# Substitutions in a minibinder against a pyridoxamine 5'-phosphate oxidase-like protein

The surface covered by the binder is mostly a helical stretch and an adjoining loop, where leucines and aromatic side chains lie among polar and acidic residues. It belongs to a pyridoxamine 5'-phosphate oxidase-like protein from Micrococcaceae. All structures and effects described here come from computer prediction, and none has been confirmed by experiment.

Target sequence: MARQAGTVQSMHNDPPQPPTEVLDAGTCWDLLHGVSVGHLAVLVDGYPEVFPVNYKVDQQSVIFRTGEGTKLRAAGGPLAVALEADGHDDVQAWSVLVKGNAVILEPSEELLSGAGLTLFPWQAGEKDHFVRIVPTSVSGRRFTITSPLTWWNHVGQRAGRDTA

Starting binder, 67 residues: MLLKSVTKSFTDRRGTRVDQRTELWRDDDGRYYVVQTRRSVYPSGRVKYVRKVFDLYRNLLEEEEYQ

Modelled complex:
């Protein structure tokens, strides 16, 4: 019974833990489908960089459009990336992380998928590329939103939340 | 051969009603191309038809306009 005398700052019972739900893959994809902006993480010159992307879920993969297609193509082969998306309501928050490889879509594949054909421009000259993240894993969590004062007091005080 | 098509209809800001069809084709040599057609009905009642052909890289190859 390591928790009786060893809780942070006192002889309290173990502090209650907000439930963190580990999401299955299907729920992760459903959540990703419900939003359209995520954050793409890539390594640039050995450092991680994160930028927002407007994406679409396609058959348990992710497609986004970028004007940086030449830079991605020049890197050669698949580029390891991660896409994060998140959301919340008044009570709960969630996040989903897709790890995978970024692959520039061939023009025929882009058009056959339907997304590129629907968005095909009426005017010539648009140069954007579509990139698919081919996933190697998808993971997600959903948890109860708590007040920052609650968890700061828990960590920085005696072993309890009874000081509120 | 026609591989895929999508259609949409909308009214632009000037009140012109537009019916658009976008088609993905492949020729006998295996080359892909896109054919887009618009039929526009202006507020005056005038009708215009425009057909464009693009390669896969969005370069305009042909354009024809007629009433």
């Amino acid at each position: 019974m390591a928790r009786q005398a060893g809780t942070v700052q006192s002889m309290h019972n173990d502090p209650p833990q907000p439930p963190t739900e580990v999401l299955d893959a299907g729920t992760c994809w459903d959540l990703l489908h419900g939003v359209s902006v995520g954050h793409l993480a890539v390594l640039v010159d050995g450092y991680p960089e994160v930028f927002p992307v407007n994406y679409k879920v396609d058959q348990q993969s992710v497609i986004f459009r970028t004007g940086e297609g030449t830079k991605l193509r020049a890197a050669g082969g698949p580029l390891a990336v991660a896409l994060e998306a998140d959301g919340h309501d008044d009570v709960q928050a969630w996040s989903v992380l897709v790890k995978g490889n970024a692959v520039i879509l061939e023009p025929s594949e882009e058009l056959l998928s339907g997304a590129g054909l629907t968005l095909f421009p009426w005017q010539a000259g648009e140069k954007d590329h579509f990139v698919r993240i081919v996933p190697t894993s998808v993971s997600g969590r959903r948890f109860t939103i708590t007040s920052p004062l609650t968890w700061w007091n828990h960590v920085g005080q005696r072993a309890g939340r009874d000081t509120a | 051969m026609l591989l895929k098509s999508v259609t949409k209809s909308f009214t632009d800001r000037r009140g012109t009603r537009v019916d658009q069809r976008t088609e993905l084709w492949r020729d006998d040599d295996g080359r892909y191309y896109v054919v887009q057609t618009r039929r526009s009905v202006y507020p005056s009642g005038r009708v215009k038809y425009v057909r464009k052909v693009f390669d896969l890289y969005r370069n305009l190859l042909e354009e024809e306009e007629y009433q």

The starting design has no reliably modelled position on the target. Each variant is made from the best design so far and compared with it.

## T22W

T22W, in the binder's second strand, is predicted to be deleterious. Tryptophan offers much more surface than threonine, but neither design docks convincingly, so contacts cannot explain the difference.

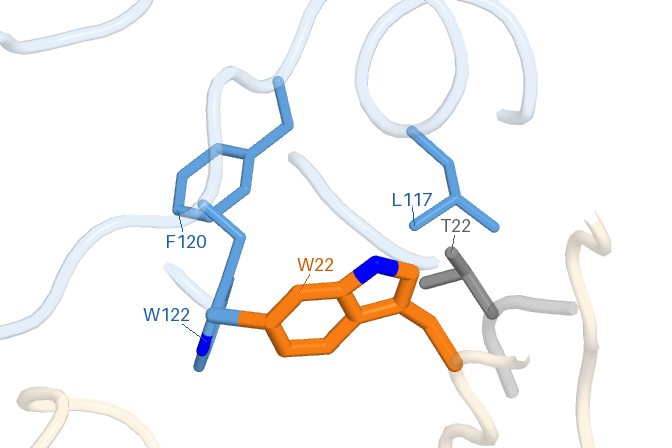
T22W near target Leu117, Phe120 and Trp122, with the old side chain gray, the new one orange and target residues blue. Here and below, any dashes link polar atoms that lie close in one sampled model; the description keeps to bonds found in a majority of the models.

## K52E/L56F

With K52E/L56F, computed binding goes down. The pair reverses a charge in the fourth strand and puts an aromatic ring in the following loop. The placement remains uncertain, leaving the cause open.

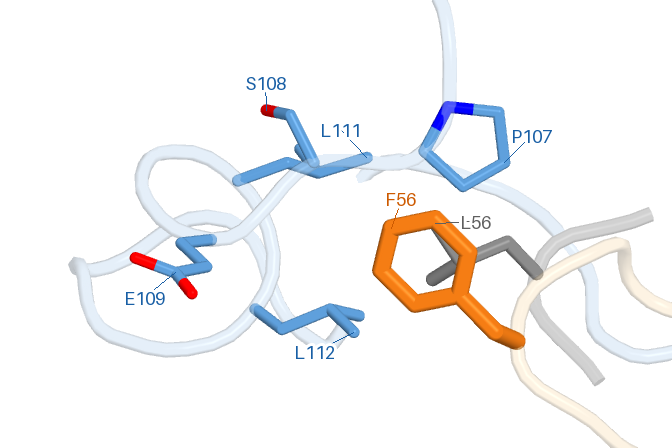
L56F with target Ser108, Glu109, Leu111 and Leu112.

## F54Y/R58G

F54Y/R58G is predicted to be roughly neutral. Adding a hydroxyl to a fourth-strand ring and removing a loop arginine still gives no dependable complex, so the starting design stays.

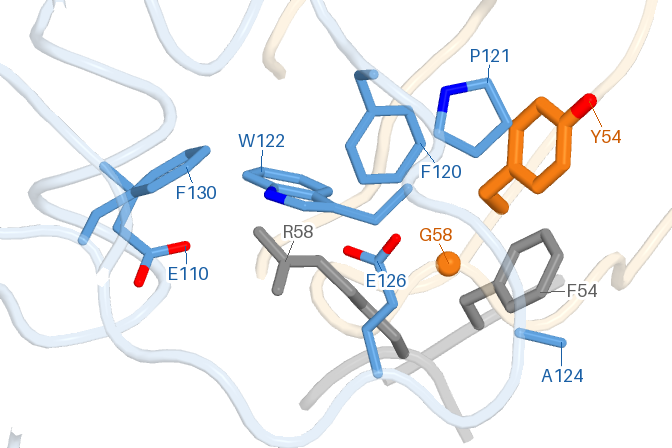
F54Y/R58G with target Phe120, Pro121, Trp122 and Glu126.

## Y32V/F54Q

Y32V/F54Q makes the modelled interaction much stronger, and a well-defined complex appears. Binder Val32, in the third strand, rests against target Glu109. Binder Gln54 lies against target Phe120 and Ala124 and hydrogen bonds to the backbone of Pro121 and Trp122.

An amide can pair with exposed loop backbone as a phenyl ring cannot, and the smaller valine may let the sheet approach the helix. Neither substitution is tested alone, so the credit is shared. Both are carried forward.

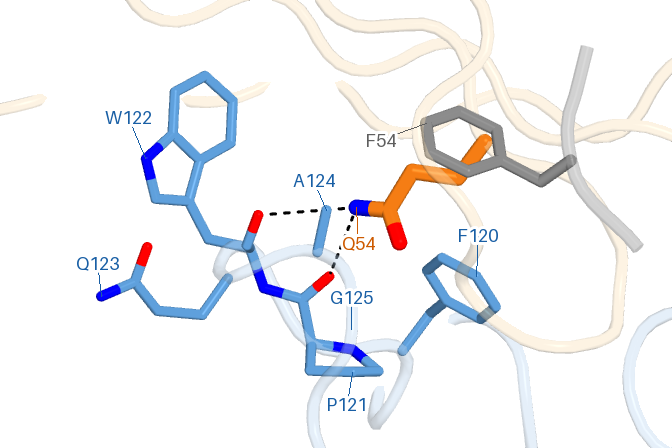
F54Q beside the target loop from Phe120 to Gly125.

## V6E

Predicted affinity increases with V6E, in the first strand. The valine touches only target Leu117. Glutamate keeps that contact, reaches Thr118 and hydrogen bonds to its side chain and backbone. Elsewhere, binder Arg58 gains a salt bridge with target Asp128.

The longer side chain seems to suit a spot where a nonpolar residue adjoins a polar one. This variant becomes the best design so far.

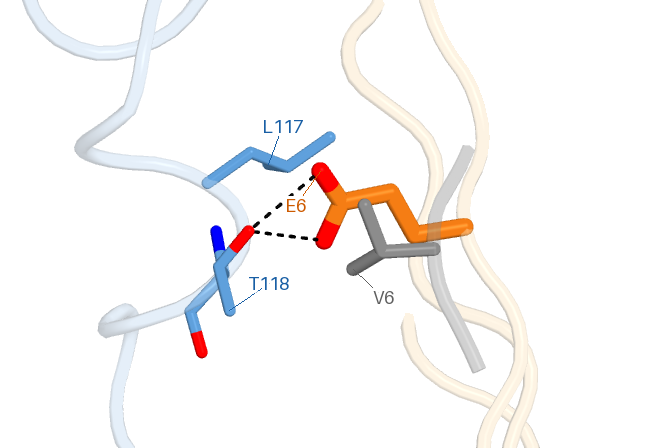
V6E with target Leu117 and Thr118.

## Q36V/R38W

Computed binding drops sharply with Q36V/R38W. In the best design so far, both third-strand residues lie against target Trp122, and Gln36 hydrogen bonds to the backbone of Pro121. The variant has no reliable placement. Valine cannot make that bond and tryptophan may crowd the site, but their effects cannot be separated.

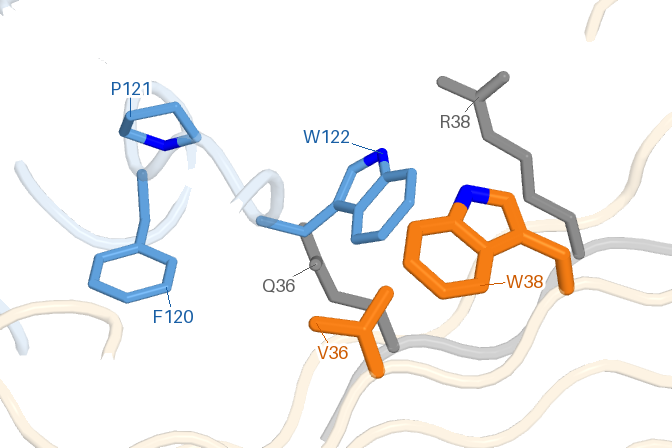
Q36V/R38W with target Phe120, Pro121 and Trp122.

## T37N/R58G

The modelled interaction gets weaker with T37N/R58G. Binder Thr37, in the third strand, only grazes target Trp122, and asparagine makes no lasting contact.

Binder Arg58 has more to lose. Although close to the like charge of target Arg65, it packs against Phe120, Pro121 and Asp128, pairs with the Asp128 charge, and hydrogen bonds to the backbone of Gly125 and Glu126. Glycine merely brushes Phe120 and Ala124. Binder Gln36 and Gln54 also lose their bonds to the target backbone, suggesting a looser fit along the loop.

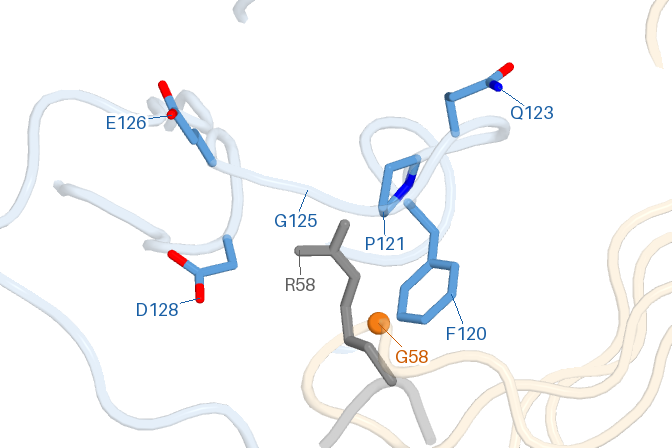
R58G with target Phe120, Pro121, Gly125, Glu126 and Asp128.

## K4E/V50F

K4E/V50F lowers predicted affinity. Binder Lys4, in the first strand, packs against target Ser113 and Leu117 and hydrogen bonds to the backbone of Ser113 and Gly114. Glutamate, unable to donate to backbone carbonyls, keeps only the Ser113 packing. In the fourth strand, Phe50 touches target Trp122 as valine does.

Binder Val34 also leaves target Leu117, and Gln36 and Arg58 lose bonds to the loop. The contacts point toward K4E, though it is not isolated.

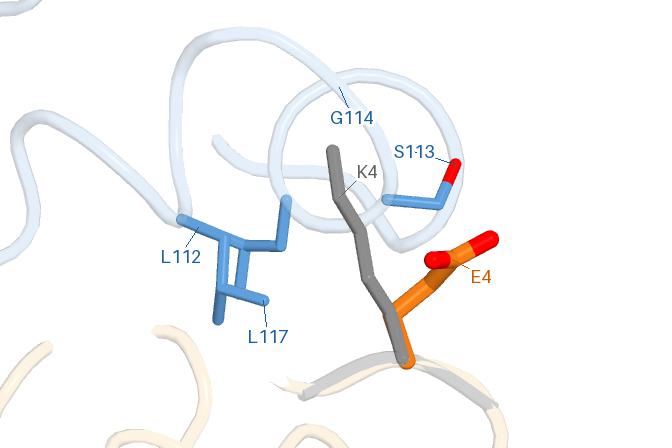
K4E with target Leu112, Ser113, Gly114 and Leu117.

## Q36F/R38W

Q36F/R38W is predicted to be strongly deleterious. Binder Phe36 touches target Phe120, Pro121 and Trp122 but gives up the glutamine's hydrogen bond, while Trp38 meets Trp122 as arginine does. Binder Val50 loses its packing on Trp122, Lys52 its bond to that residue's backbone, and Leu56 its contact with Leu112. The added rings may displace their neighbours, even on this aromatic patch.

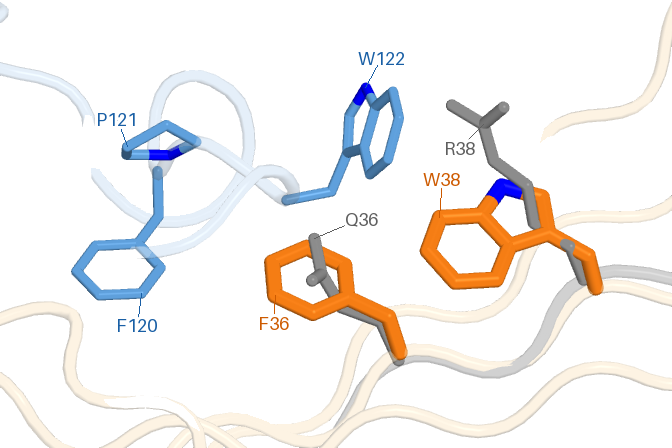
Q36F/R38W with target Phe120, Pro121 and Trp122.

## Q36Y/Q54A

With Q36Y/Q54A, the modelled interaction gets far weaker and no convincing complex remains. The pair removes the binder amides that hydrogen bond to the backbone of target Pro121 and Trp122. Alanine is probably too short to fill in, and tyrosine holds its polar group at a different reach.

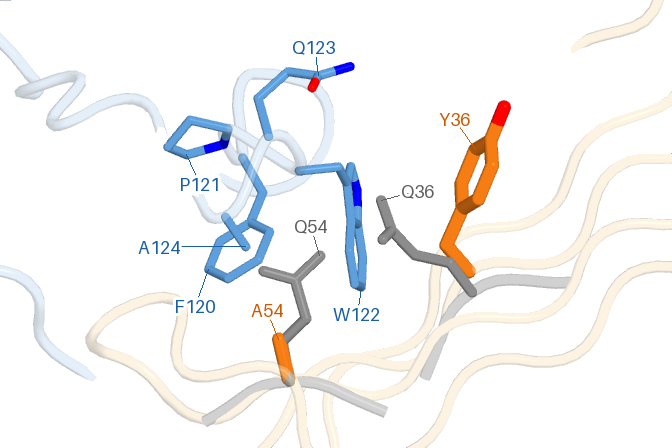
Q36Y/Q54A beside the target loop from Phe120 to Ala124.

## Q54R/R58H

Computed binding goes down for Q54R/R58H. Binder Arg54 preserves the packing on target Phe120 and Ala124 and the bond to the Trp122 backbone, but not the bond to Pro121. His58 still touches Phe120 and Pro121, without the arginine's salt bridge or hydrogen bonds.

Binder Gln36 gains contact with target Phe120, while Leu60 leaves Ala124. Packing largely survives, so the missing polar contacts are the likelier cause.

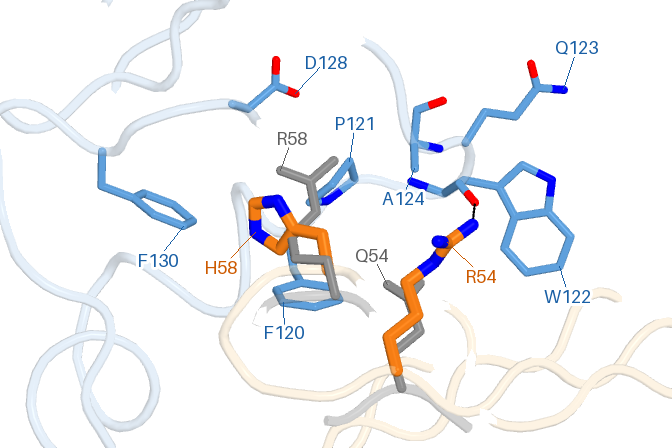
Q54R/R58H with target Phe120, Pro121, Trp122, Ala124 and Asp128.

## K52L/D55P

Predicted affinity falls steeply with K52L/D55P, and the binder no longer docks reliably. Binder Lys52 both lies against target Trp122 and hydrogen bonds to its backbone, a bond that leucine's side chain cannot make. Asp55 hardly reaches target Phe120, but proline there could distort the binder's loop. Either substitution may be responsible.

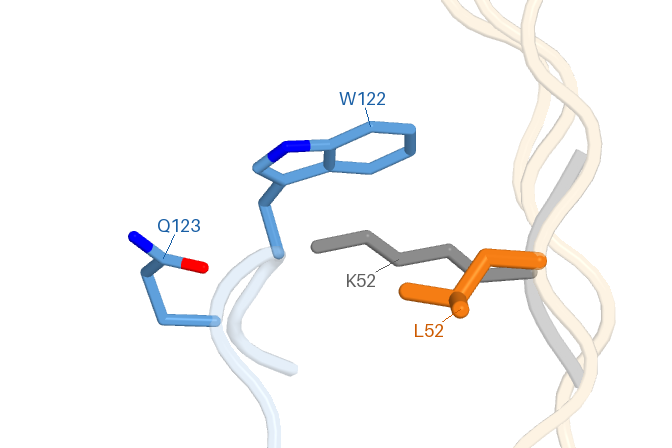
K52L, overlaid on the earlier design's pose, with target Trp122 and Gln123.

## Q20R/R58S

Q20R/R58S weakens the modelled interaction. At binder position 20, in the second strand, glutamine and arginine alike only skim target Trp122. Ser58 keeps the backbone-to-backbone bond with target Gly125 and adds a bond to the Gln123 backbone, but loses the arginine's packing, salt bridge and bond to Glu126. Binder Gln36 and Gln54 lose bonds to Pro121 and Trp122, respectively. A short polar side chain appears to be only a partial replacement.

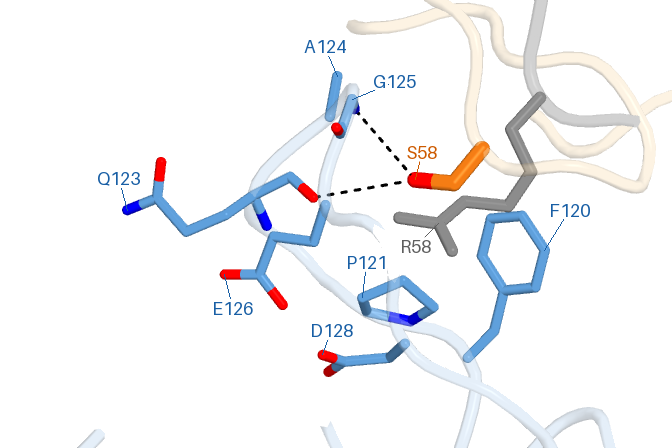
R58S with target Phe120, Pro121, Gln123, Gly125 and Asp128.

## K52S

K52S alone causes a large drop in computed binding. Serine makes no persistent contact, whereas lysine packs against target Trp122 and bonds to its backbone. Binder Gln54 also loses its bond to target Pro121, Val34 leaves Leu117, and Arg58 moves away from Arg65.

Together with the leucine variant, this suggests that position 52 needs both length and a hydrogen bond donor at its tip.

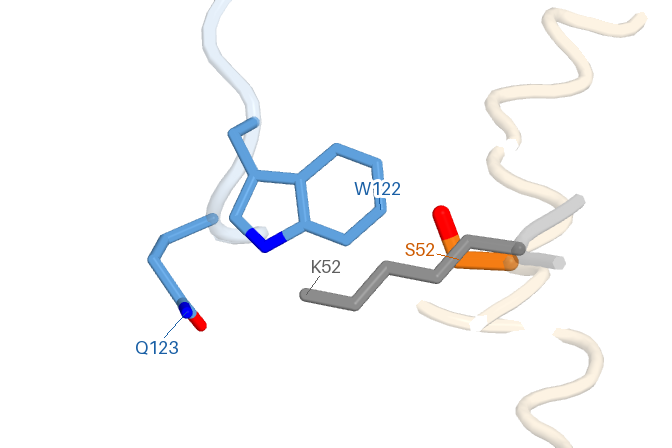
K52S with target Trp122 and Gln123.

## R58G

On its own, R58G is predicted to be deleterious. The arginine's packing and polar contacts give way to glancing contact with target Phe120, Ala124 and Gly125. Farther off, binder Glu6 loses its packing and backbone bond with target Thr118, and Val34 leaves Leu117.

Arg58 thus seems worth keeping despite the nearby target Arg65. Its removal in F54Y/R58G may have made no difference because that design had no settled interface to disturb.

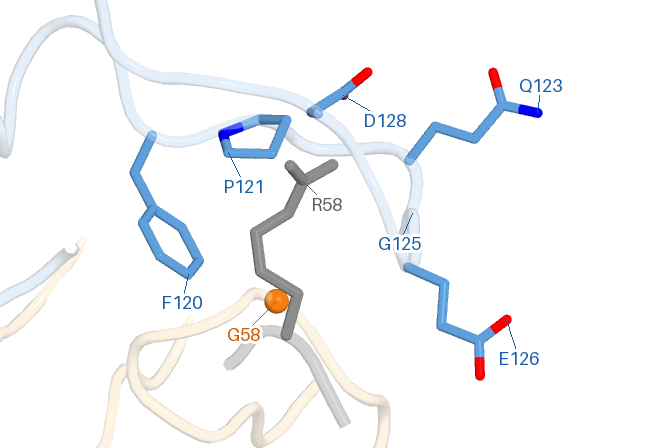
R58G with target Phe120, Pro121, Gly125, Glu126 and Asp128.

## K8E/T22W

K8E/T22W is predicted to be beneficial. Binder Lys8, in the first strand, has no regular partner, whereas Glu8 forms a salt bridge with target Lys56 and both packs against and hydrogen bonds to Thr118. Binder Thr22 touches only target Leu117. Trp22 covers Leu117 and Thr118 and hydrogen bonds to the backbone of Leu117 and Phe120. In exchange, binder Glu6 loses its bonds to Thr118, and Val34 its contact with Leu117.

T22W alone is unfavorable in the starting design, so it may need an already docked binder, or Glu8 may supply the gain. Both substitutions are carried forward.

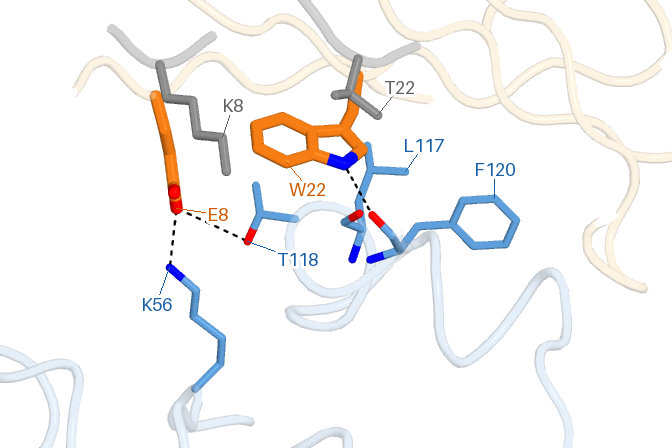
K8E/T22W with target Lys56, Leu117, Thr118 and Phe120.

## L56E

The modelled interaction gets much weaker with L56E, and the placement becomes uncertain. The binder's loop leucine packs against target Ser108, a modest contact that does not explain so large an effect. One possibility is that the new negative charge is poorly tolerated near target Glu109.

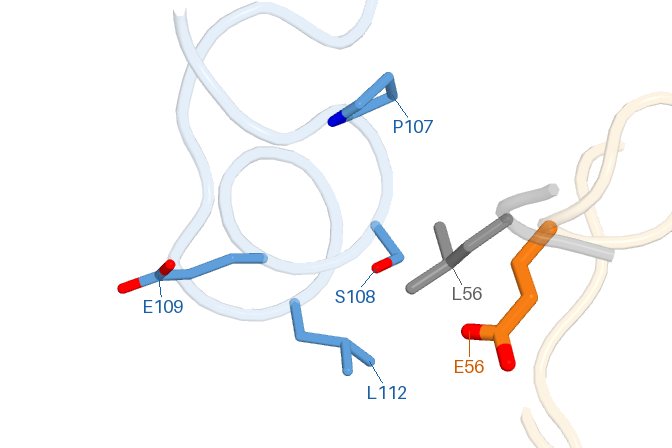
L56E with target Pro107, Ser108, Glu109 and Leu112.

## E8I/L24N

E8I/L24N greatly decreases predicted affinity, leaving no dependable complex. Isoleucine cannot reproduce binder Glu8's salt bridge to target Lys56 or its hydrogen bond to Thr118. Binder Leu24, in the second strand, nestles against target Leu112, Ser113 and Leu117, a largely nonpolar patch that probably suits asparagine poorly. Either loss could account for the result.

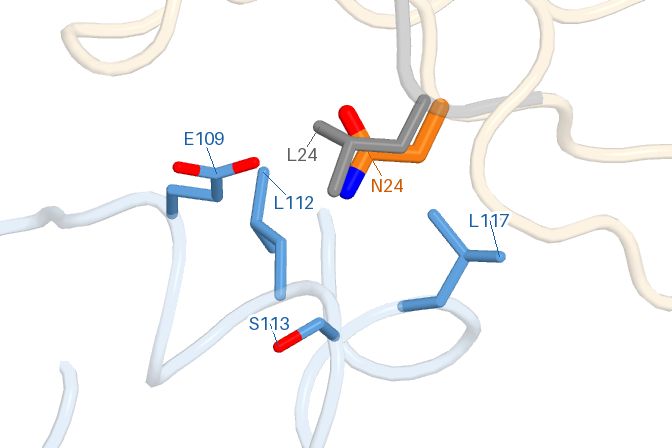
L24N with target Glu109, Leu112, Ser113 and Leu117.

## S5E/L24Y

Computed binding goes down steeply with S5E/L24Y, and the binder has no reliable placement. Binder Ser5, in the first strand, scarcely contacts target Leu117, whereas Leu24 sits among Leu112, Ser113 and Leu117. Tyrosine may be too bulky for that space, although the added charge at position 5 could also contribute.

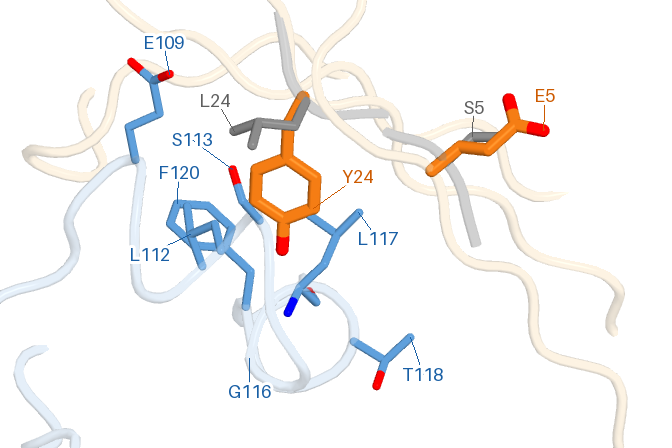
S5E/L24Y, overlaid on the earlier design's pose, with target Leu112, Ser113, Leu117 and Thr118.

## The final design

The best design overall carries V6E/K8E/T22W/Y32V/F54Q. Its predicted binding is far stronger than that of the starting design, and its interface is modelled with confidence.

Final sequence: MLLKSETESFTDRRGTRVDQRWELWRDDDGRVYVVQTRRSVYPSGRVKYVRKVQDLYRNLLEEEEYQ

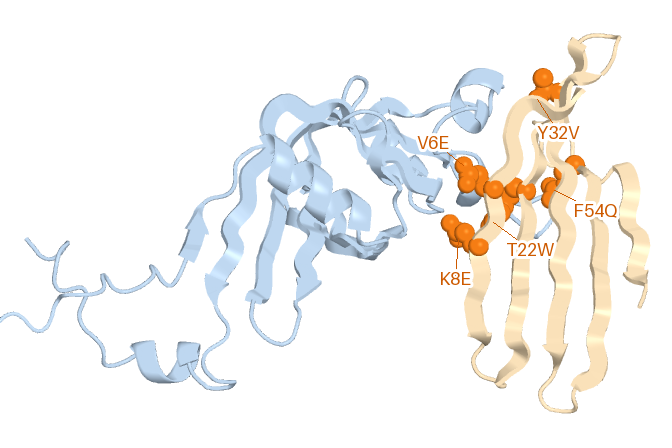
The final complex, with the target pale blue, the binder pale orange and side chains that differ from the start shown as orange spheres.

## What this target wants from a binder

Along the target loop from Phe120 to Asp128, the predictions favor long polar side chains that both pack and hydrogen bond to backbone. Binder Gln36, Lys52, Gln54 and Arg58 do this, with single substitutions supporting Lys52 and Arg58. Arg38 and Val50 add packing against target Trp122.

On the helical side, the models favor a medium-sized aliphatic residue at binder position 24, against target Leu112 and Leu117, and leucine at 56, beside Ser108. Binder Lys4 bonds to the backbone of Ser113 and Gly114, while the small Val32 and the positive Arg26 meet Glu109. Around target Thr118, the favored combination is glutamate at binder positions 6 and 8, the latter paired with target Lys56, and tryptophan at 22.

The predictions disfavor shortening Lys52 or Arg58 and placing an acid at 56. On the less direct evidence of paired substitutions, they also argue against an acid at 4, a polar or bulky replacement for Leu24, and trading the hydrogen bond donors that face the target loop for hydrophobic bulk.